Q: The target is a DUF2249 domain-containing protein from Rhodanobacteraceae: MQAKPFPPRRADDAVLPELDLRWLPSPEPMLRALAAADALLPGQAVQVLTPLMPAPLLDALESRGLRATAFALPTGGARVLIRCPDGDDAASA

The starting nanobody, numbered sequentially rather than by an antibody scheme: QLQLVESGGGLVQAGGSMRLSCAASRNIDGLTVGWHRQAPGKQRELVAKIAYDRTAYADSVKGRFTISRDNTKNTVYLQMNSLKVEDTAVYYCAAFDYRTVLLYWGQGTQVTVSS

Modelled complex:
Amino acid sequence: MQAKPFPPRRADDAVLPELDLRWLPSPEPMLRALAAADALLPGQAVQVLTPLMPAPLLDALESRGLRATAFALPTGGARVLIRCPDGDDAASA
Amino acid sequence: QLQLVESGGGLVQAGGSMRLSCAASRNIDGLTVGWHRQAPGKQRELVAKIAYDRTAYADSVKGRFTISRDNTKNTVYLQMNSLKVEDTAVYYCAAFDYRTVLLYWGQGTQVTVSS
């Protein structure tokens, strides 16, 4: 899977970058989703496609102060919209 | 492949200043670059990150540290002022590339703040 050349956009953009992690073996989808989320700056968002419904990922994102919404995919797995809130420039891992 | 090389670390007296550099092996446009640190016996923590003209900082360094970049030199800097003993750590440069969904790390540079 080749990555798109675009960096993440603001959460209110019409088209958000989508990172397909469904081809990766465990534990890579969670590790790479967290790396992508940790790279978001305030006001940015990204979508990831995970091979499984990602309750541990959602918990980890919440603990990082990010907002995440997961949508089940018909073929299995999930689309997870990850948003970094505006105005919060605290960075702690 | 992306390689990151940190430099600028060393020994500095508390209250002093130091600038770290992270040289990338290719253009850093479109990358999110950050500095992390790991003190002995502690977990690695994010210090600062930059993408385009946006930055974010850990609460413990706000107002004292400034992250910046020079795209013409493919280099990211961490200016550290008003250094404290608790800033002592190995500092690592990291870069995330949304195109490959990969995180790259440098080898680290030691910063030691003496009282």
């Amino acid at each position: 899977m080749q990555a798109k050349p675009f960096p993440p956009r603001r959460a209110d953009d019409a088209v958000l970058p989508e990172l397909d992690l469904r081809w990766l073996p465990s534990p890579e989808p969670m590790l790479r989703a967290l790396a992508a989320a940790d790279a978001l700056l305030p006001g940015q968002a990204v979508q990831v496609l995970t091979p499984l419904m990602p309750a541990p990922l959602l918990d980890a994102l919440e603990s990082r102060g990010l907002r995440a919404t997961a949508f089940a995919l018909p073929t299995g797995g999930a689309r997870v919209l990850i948003r970094c809130p505006d105005g919060d420039d605290a960075a702690s891992a | 492949q992306l390689q990151l090389v940190e430099s600028g670390g060393g020994l500095v007296q508390a209250g002093g200043s130091m600038r770290l550099s992270c040289a990338a092996s290719r253009n850093i446009d479109g990358l999110t670059v950050g500095w992390h640190r790991q003190a002995p016996g502690k977990q690695r923590e994010l210090v600062a990150k930059i993408a385009y003209d946006r930055t974010a900082y850990a609460d413990s360094v706000k107002g004292r540290f400034t992250i910046s970049r020079d795209n013409t030199k493919n280099t990211v800097y961490l200016q550290m002022n008003s250094l404290k003993v608790e800033d002592t750590a190995v500092y690592y440069c990291a870069a995330f590339d949304y195109r490959t969904v990969l995180l790259y790390w440098g080898q680290g540079t030691q910063v030691t703040v003496s009282s």

A: All structures and outcomes here come from comparing computed models of the complex, not from measurement.

Q: The first candidate is G30I+A56K+Y98A. Binder G30 and A56 only graze the target, while Y98 lies against target P8, L19, A36, A39 and V46 and hydrogen-bonds to the A36 backbone. Is binding predicted to weaken?

A: Yes, greatly, and no reliable pose emerges. Stripping away the well-connected ring at 98 is the likeliest cause, though the other substitutions may contribute.

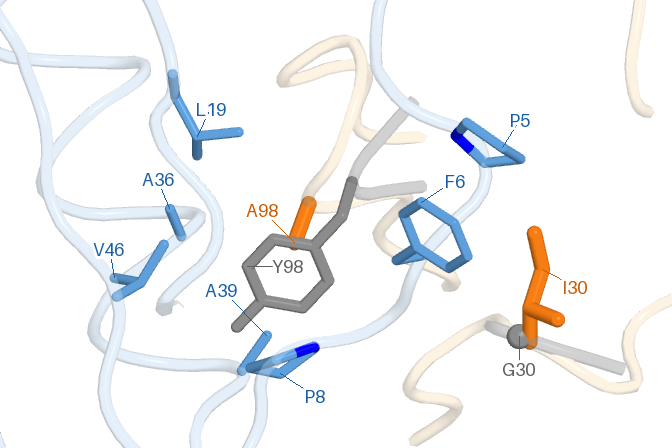
Y98A and G30I overlaid on the earlier pose near target P8, L19, A36 and V46, with old side chains gray, new ones orange and target residues blue. Here and below, any dashes link polar atoms that lie close in one sampled model; some don't hold up in repeat predictions, and the text doesn't count them.

Q: Binder T55 and Y57 barely reach the target, and L102 rests on target R32. What is the expected affinity change for T55N+Y57W+L102I?

A: A decrease. The nanobody sits differently, and none of the new residues holds a steady contact. Lost packing on target R32 may matter, but the contacts do not explain the new pose.

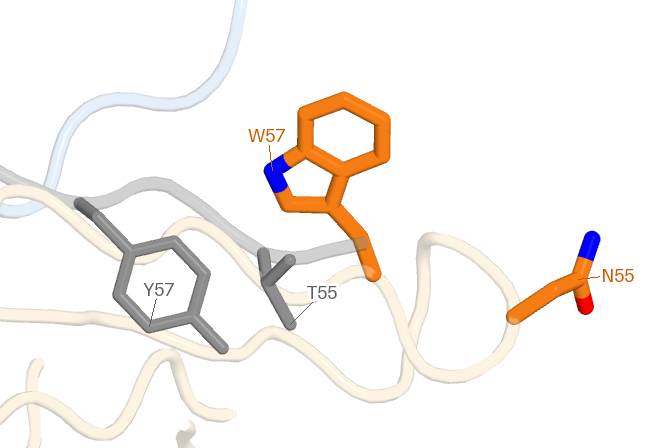
Y57W and T55N with the old binder overlaid on the new pose and no target residue near enough to draw.

Q: Binder A51 touches target L41, R54 touches target L41 and Q44 and hydrogen-bonds to the P42 backbone, and Y98 covers the patch around target A36. What's the predicted outcome of A51T+R54I+Y98A?

A: A large reduction in binding, with no dependable pose. This candidate shares Y98A with the first, which suggests that a methyl group is too little for that nonpolar patch.

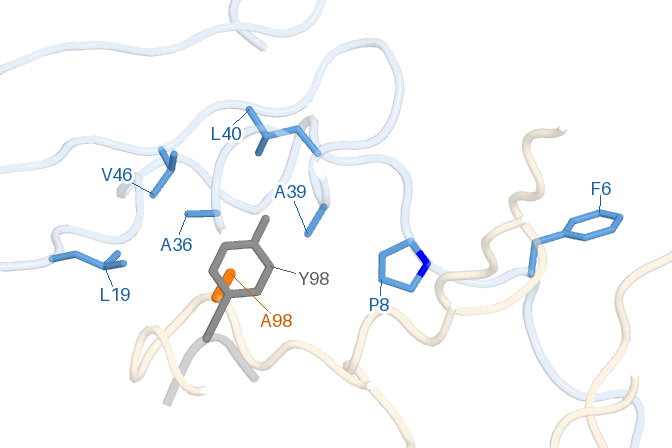
Y98A beside target F6, P8, L19, A36, A39, L40 and V46.

Q: Next is A51V+Y57R+A58G. Binder A51 meets target L41, Y57 skims target D89, and A58 has no lasting contact. Would swapping the incumbent for this candidate improve our hit?

A: No, it is a predicted setback. V51 still meets target L41, but binder Y98 loses target V46. The substitutions may disturb the fit indirectly, perhaps because glycine loosens CDR2.

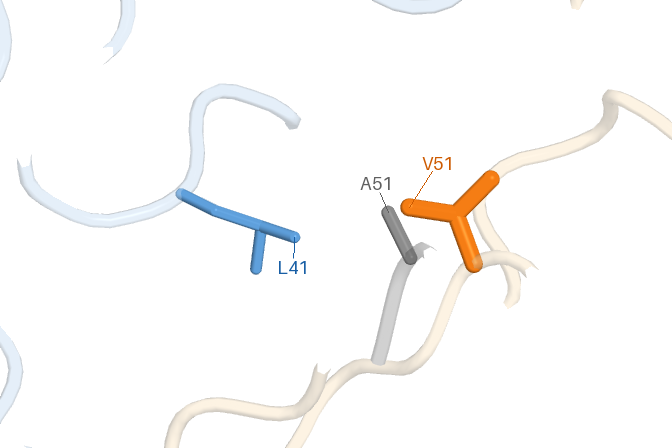
A51V beside target L41.

Q: Binder A56 and Y57 lie at the fringe, while Y98 reaches target L19, A36 and V46. Does A56V+Y57T+Y98M make a weaker binder in the model?

A: Yes, much weaker, and it cannot be placed with confidence. Methionine is hydrophobic, but its flexible chain may be a poor stand-in for a flat ring.

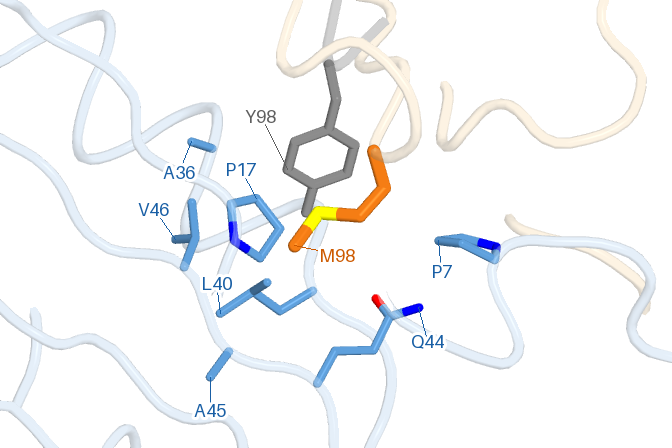
Y98M with target P7, P17, A36, L40 and V46.

Q: Besides Y98 on its patch, binder V101 touches target L19, L21 and R32, and L102 also leans on that arginine. What is the expected affinity change for Y98F+V101A+L102E?

A: An increase, so this becomes the incumbent. F98 gives up the hydrogen bond but nestles against target F6, P7, A36, A39, L40 and V46. A101 keeps target L19 and makes a backbone hydrogen bond to target R32, as binder T100 loses its own. E102 only brushes target R32, and binder F96 gains target L19. A ring without a hydroxyl and a smaller neighbor plausibly let CDR3 settle onto this nonpolar surface, though their shares cannot be separated.

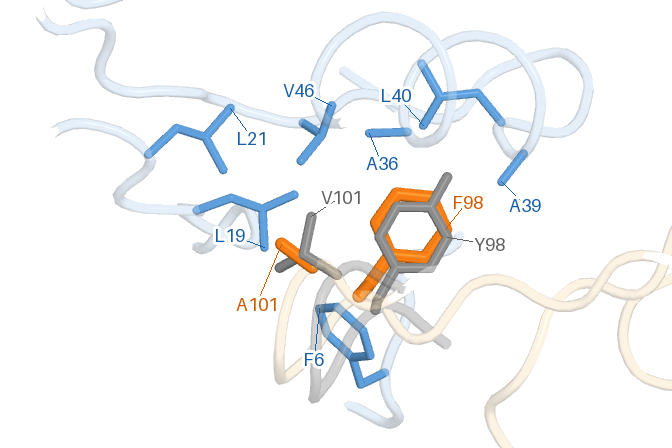
Y98F and V101A among target F6, L19, L21, A36, A39, L40 and V46.

Q: Now binder A51 and R54 touch target L41, R54 also bonds to the backbone of target P42, and A56 rests on that proline. What's the modelled binding outcome of A51D+R54I+A56W?

A: An improvement, and all three carry forward. In a shifted pose, D51 forms a salt bridge with target R9 and a hydrogen bond with target Q44. D51, I54 and now binder T32 touch target L41, while W56 covers target P42 and S92. Binder F98 trades target F6 for R9. Enclosing the leucine while pairing with nearby polar groups may explain the gain.

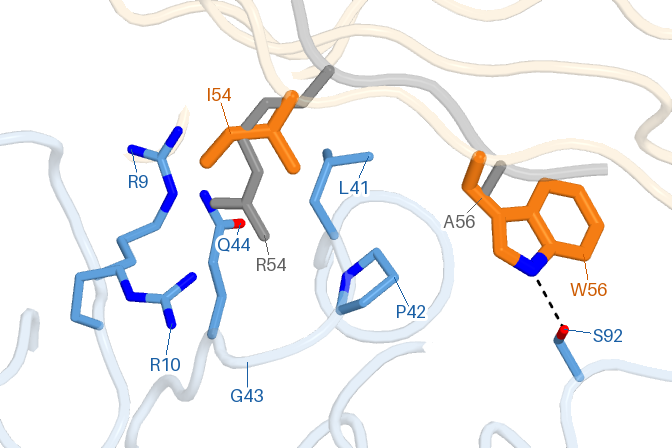
R54I and A56W near target R9, R10, L41, P42, Q44 and S92.

Q: Binder G30 grazes target R9, T32 touches target A39 and L41 and hydrogen-bonds to the A39 backbone, and A101 meets target L19 and R32. Would G30L+T32I+A101R improve on the incumbent?

A: No, a large setback is predicted, with no settled pose. Isoleucine lacks threonine's hydrogen-bonding hydroxyl, and arginine at 101 would bring bulk and like charge toward target R32. Either could be responsible.

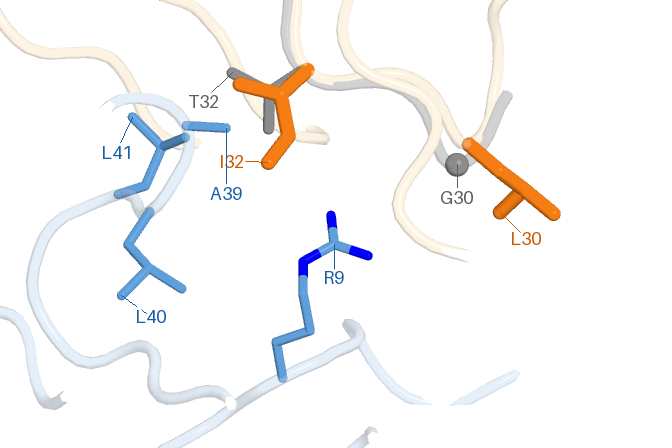
T32I and G30L overlaid on the earlier pose, with target R9, A39, L40 and L41.

Q: Binder D51 engages target R9, L41 and Q44, I54 touches target L41, and F98 contacts target R9, A36, A39, L40 and V46. Is D51Y+I54L+F98Y predicted to bind more weakly?

A: Yes, more weakly. Y51 keeps only target L41, and L54 leaves it. In the shifted pose, Y98 moves off target A36 and A39 to hydrogen-bond with the target A45 backbone, and binder T32 loses its hydrogen bond. New contacts with target D38 and R32 apparently do not compensate.

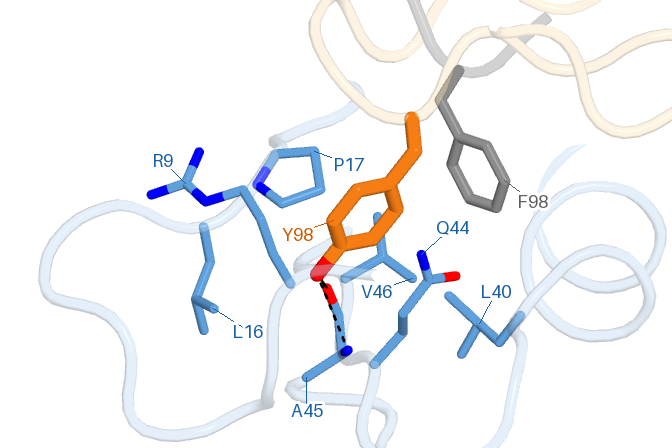
F98Y with target R9, P17, L40, Q44, A45 and V46.

Q: Binder K49 hydrogen-bonds to the backbone of target D38 and L40, W56 covers target P42 and S92, and F96 lies on target L19, A35, A36 and A39. What is the expected affinity change for K49Y+W56V+F96M?

A: A large decrease, without a trustworthy pose. Lysine's ammonium group suits the exposed carbonyls at a helix end, and tyrosine probably cannot replace it. Losing the rings at 56 and 96 may add to the cost.

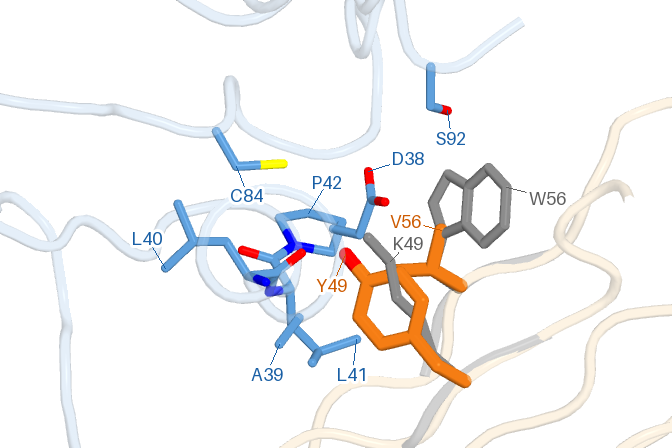
K49Y and W56V overlaid on the earlier pose, near target D38, L40, L41, P42 and S92.

Q: Binder T32 bonds to target A39, Y52 touches target P8, and W56 lies over target P42. What's the predicted binding outcome of T32R+Y52F+W56R?

A: A steep reduction, and the pose is too uncertain to read. A long, charged arginine may not fit where threonine sits close against the target backbone.

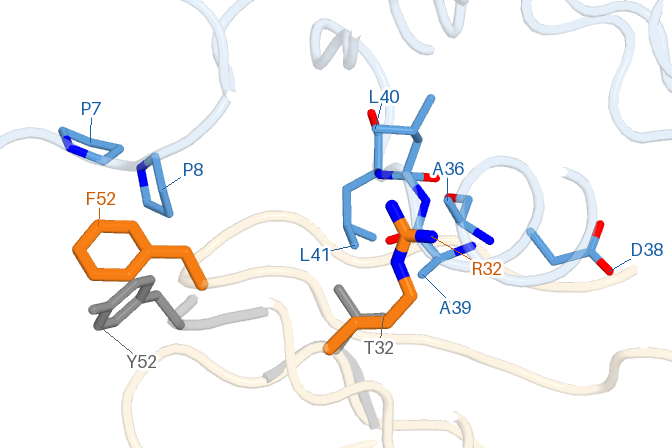
T32R and Y52F overlaid on the earlier pose, near target P7, P8, A39 and L41.

Q: Binder K49 holds the backbone of target D38 and L40, Y52 meets target P8, and F98 fills the patch by target V46. Would swapping in K49E+Y52E+F98M improve our hit?

A: No, the model indicates a major setback and finds no convincing pose. Glutamate cannot donate lysine's hydrogen bonds and would likely repel the carbonyl oxygens, while position 98 again loses its ring.

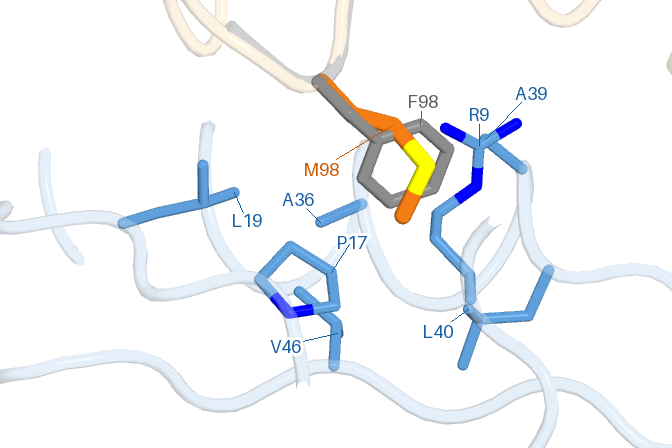
F98M overlaid on the earlier pose, among target R9, L19, A36, A39, L40 and V46.

Q: Binder T55 skims target L41 and P42, W56 rests on target P42 and S92, and F98 sits by target L40 and V46. Does T55F+W56Q+F98D weaken predicted binding?

A: Yes, severely, leaving no clear pose. The likeliest reason is the cost of pulling a charged aspartate out of water onto a largely nonpolar surface.

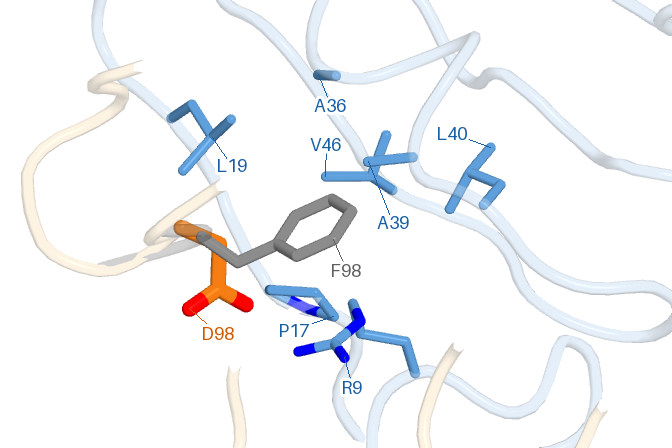
F98D overlaid on the earlier pose, among target R9, L19, A36, A39, L40 and V46.

Q: Binder T32 and F98 both touch target A39, and A101 tucks against target L19. What is the expected affinity change for T32F+F98W+A101W?

A: A large decrease, with no credible placement. All three side chains grow, so crowding is plausible, and the hydroxyl at 32 disappears too.

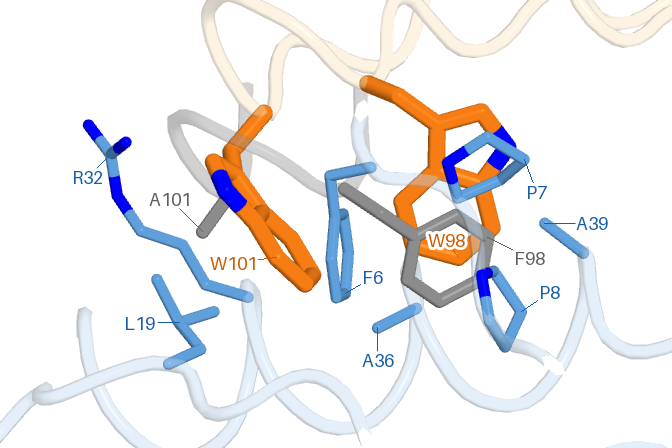
F98W and A101W near target F6, P8, L19, R32, A36 and A39.

Q: Binder D51 pairs with target R9 and Q44, I54 touches target L41, and F98 lies on target A36, A39 and V46. What's the computed binding outcome of D51N+I54R+F98Y?

A: A large reduction. N51 retains only target L41, which R54 scarcely reaches. The pose shifts, Y98 again bonds to the target A45 backbone, and binder T32 and K49 lose target L41. The recurrence suggests that the hydroxyl favors a less productive position, although both candidates also change 51 and 54.

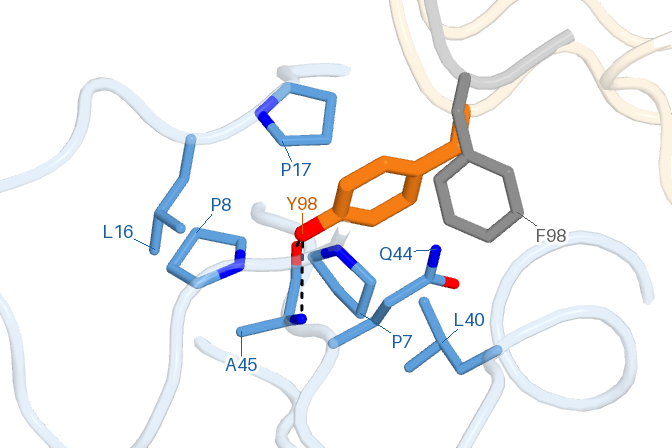
F98Y with the old binder overlaid on the new pose, near target P17, L40, Q44 and A45.

Q: Binder L31 has no stable target contact, D51 has its salt bridge to target R9 and contacts with L41 and Q44, and W56 covers target P42 and S92. Would L31M+D51R+W56A improve on the incumbent?

A: Yes, it is a predicted improvement and takes over. The pose shifts, and R51 lies along target L41 and Q44, hydrogen-bonding to the glutamine. M31 makes no steady contact and A56 very little. Binder F98 gains target P17 while losing R9 and A36, and binder A101 now packs against target R32. Arginine's long stem and polar tip may suit the leucine and glutamine pair. In this combination, neither the salt bridge nor the tryptophan appears necessary.

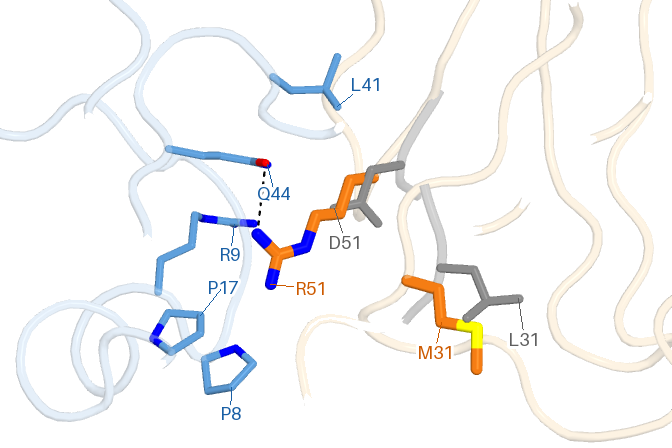
D51R and L31M with target P8, R9, P17, L41 and Q44.

Q: Binder Y52 now grazes target Q44, F96 covers target L19, A35, A36 and A39, and F98 contacts target P17, A39, L40 and V46. Is Y52H+F96I+F98Y expected to be a weaker binder?

A: Yes, far weaker, with no reliable pose. Branched isoleucine may cover the helix less well than a ring, and the hydroxyl at 98 may again disturb the fit.

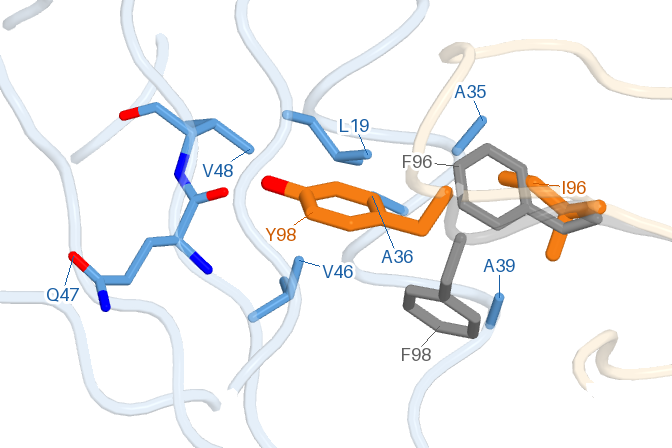
F98Y and F96I overlaid on the earlier pose, near target L19, A35, A36, A39 and V46.

Q: Which design comes out best overall?

A: The one carrying L31M+A51R+R54I+Y98F+V101A+L102E, which has a confidently modelled interface and is predicted to bind far better than the start: QLQLVESGGGLVQAGGSMRLSCAASRNIDGMTVGWHRQAPGKQRELVAKIRYDITAYADSVKGRFTISRDNTKNTVYLQMNSLKVEDTAVYYCAAFDFRTAELYWGQGTQVTVSS

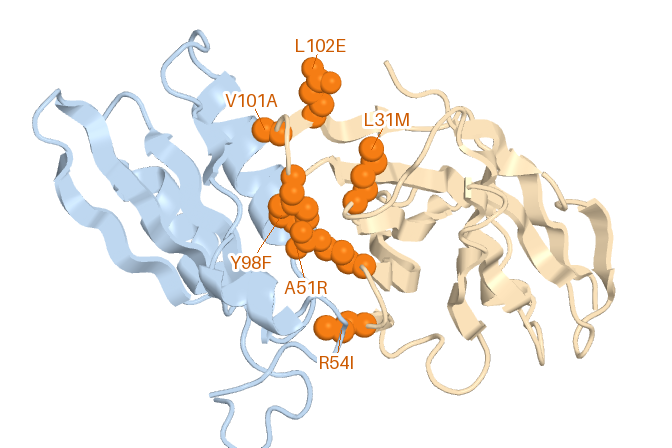
The final complex, with the target pale blue, the binder pale orange and side chains that differ from the start as orange spheres.

Q: What does this target want from a binder?

A: The predictions favor nonpolar cover over the target's helix around A36 and A39 and the neighboring L19 and V46. In the binder, that means phenylalanines at 96 and 98 and a small alanine at 101. They also favor hydrogen-bond donors, binder T32 and K49, facing the target backbone from D38 to L40. Around target L41, they favor hydrophobic I54 and a residue at 51 that can also hydrogen-bond to target Q44, as both aspartate and arginine do.

Because substitutions come in groups, each preference is an inference. Still, the predictions argue against replacing binder T32, K49 or F96, putting a very large residue at 101, or giving 98 a small, flexible, charged or oversized side chain. Even tyrosine there, tolerated at the start, accompanies weaker predicted binding whenever it returns.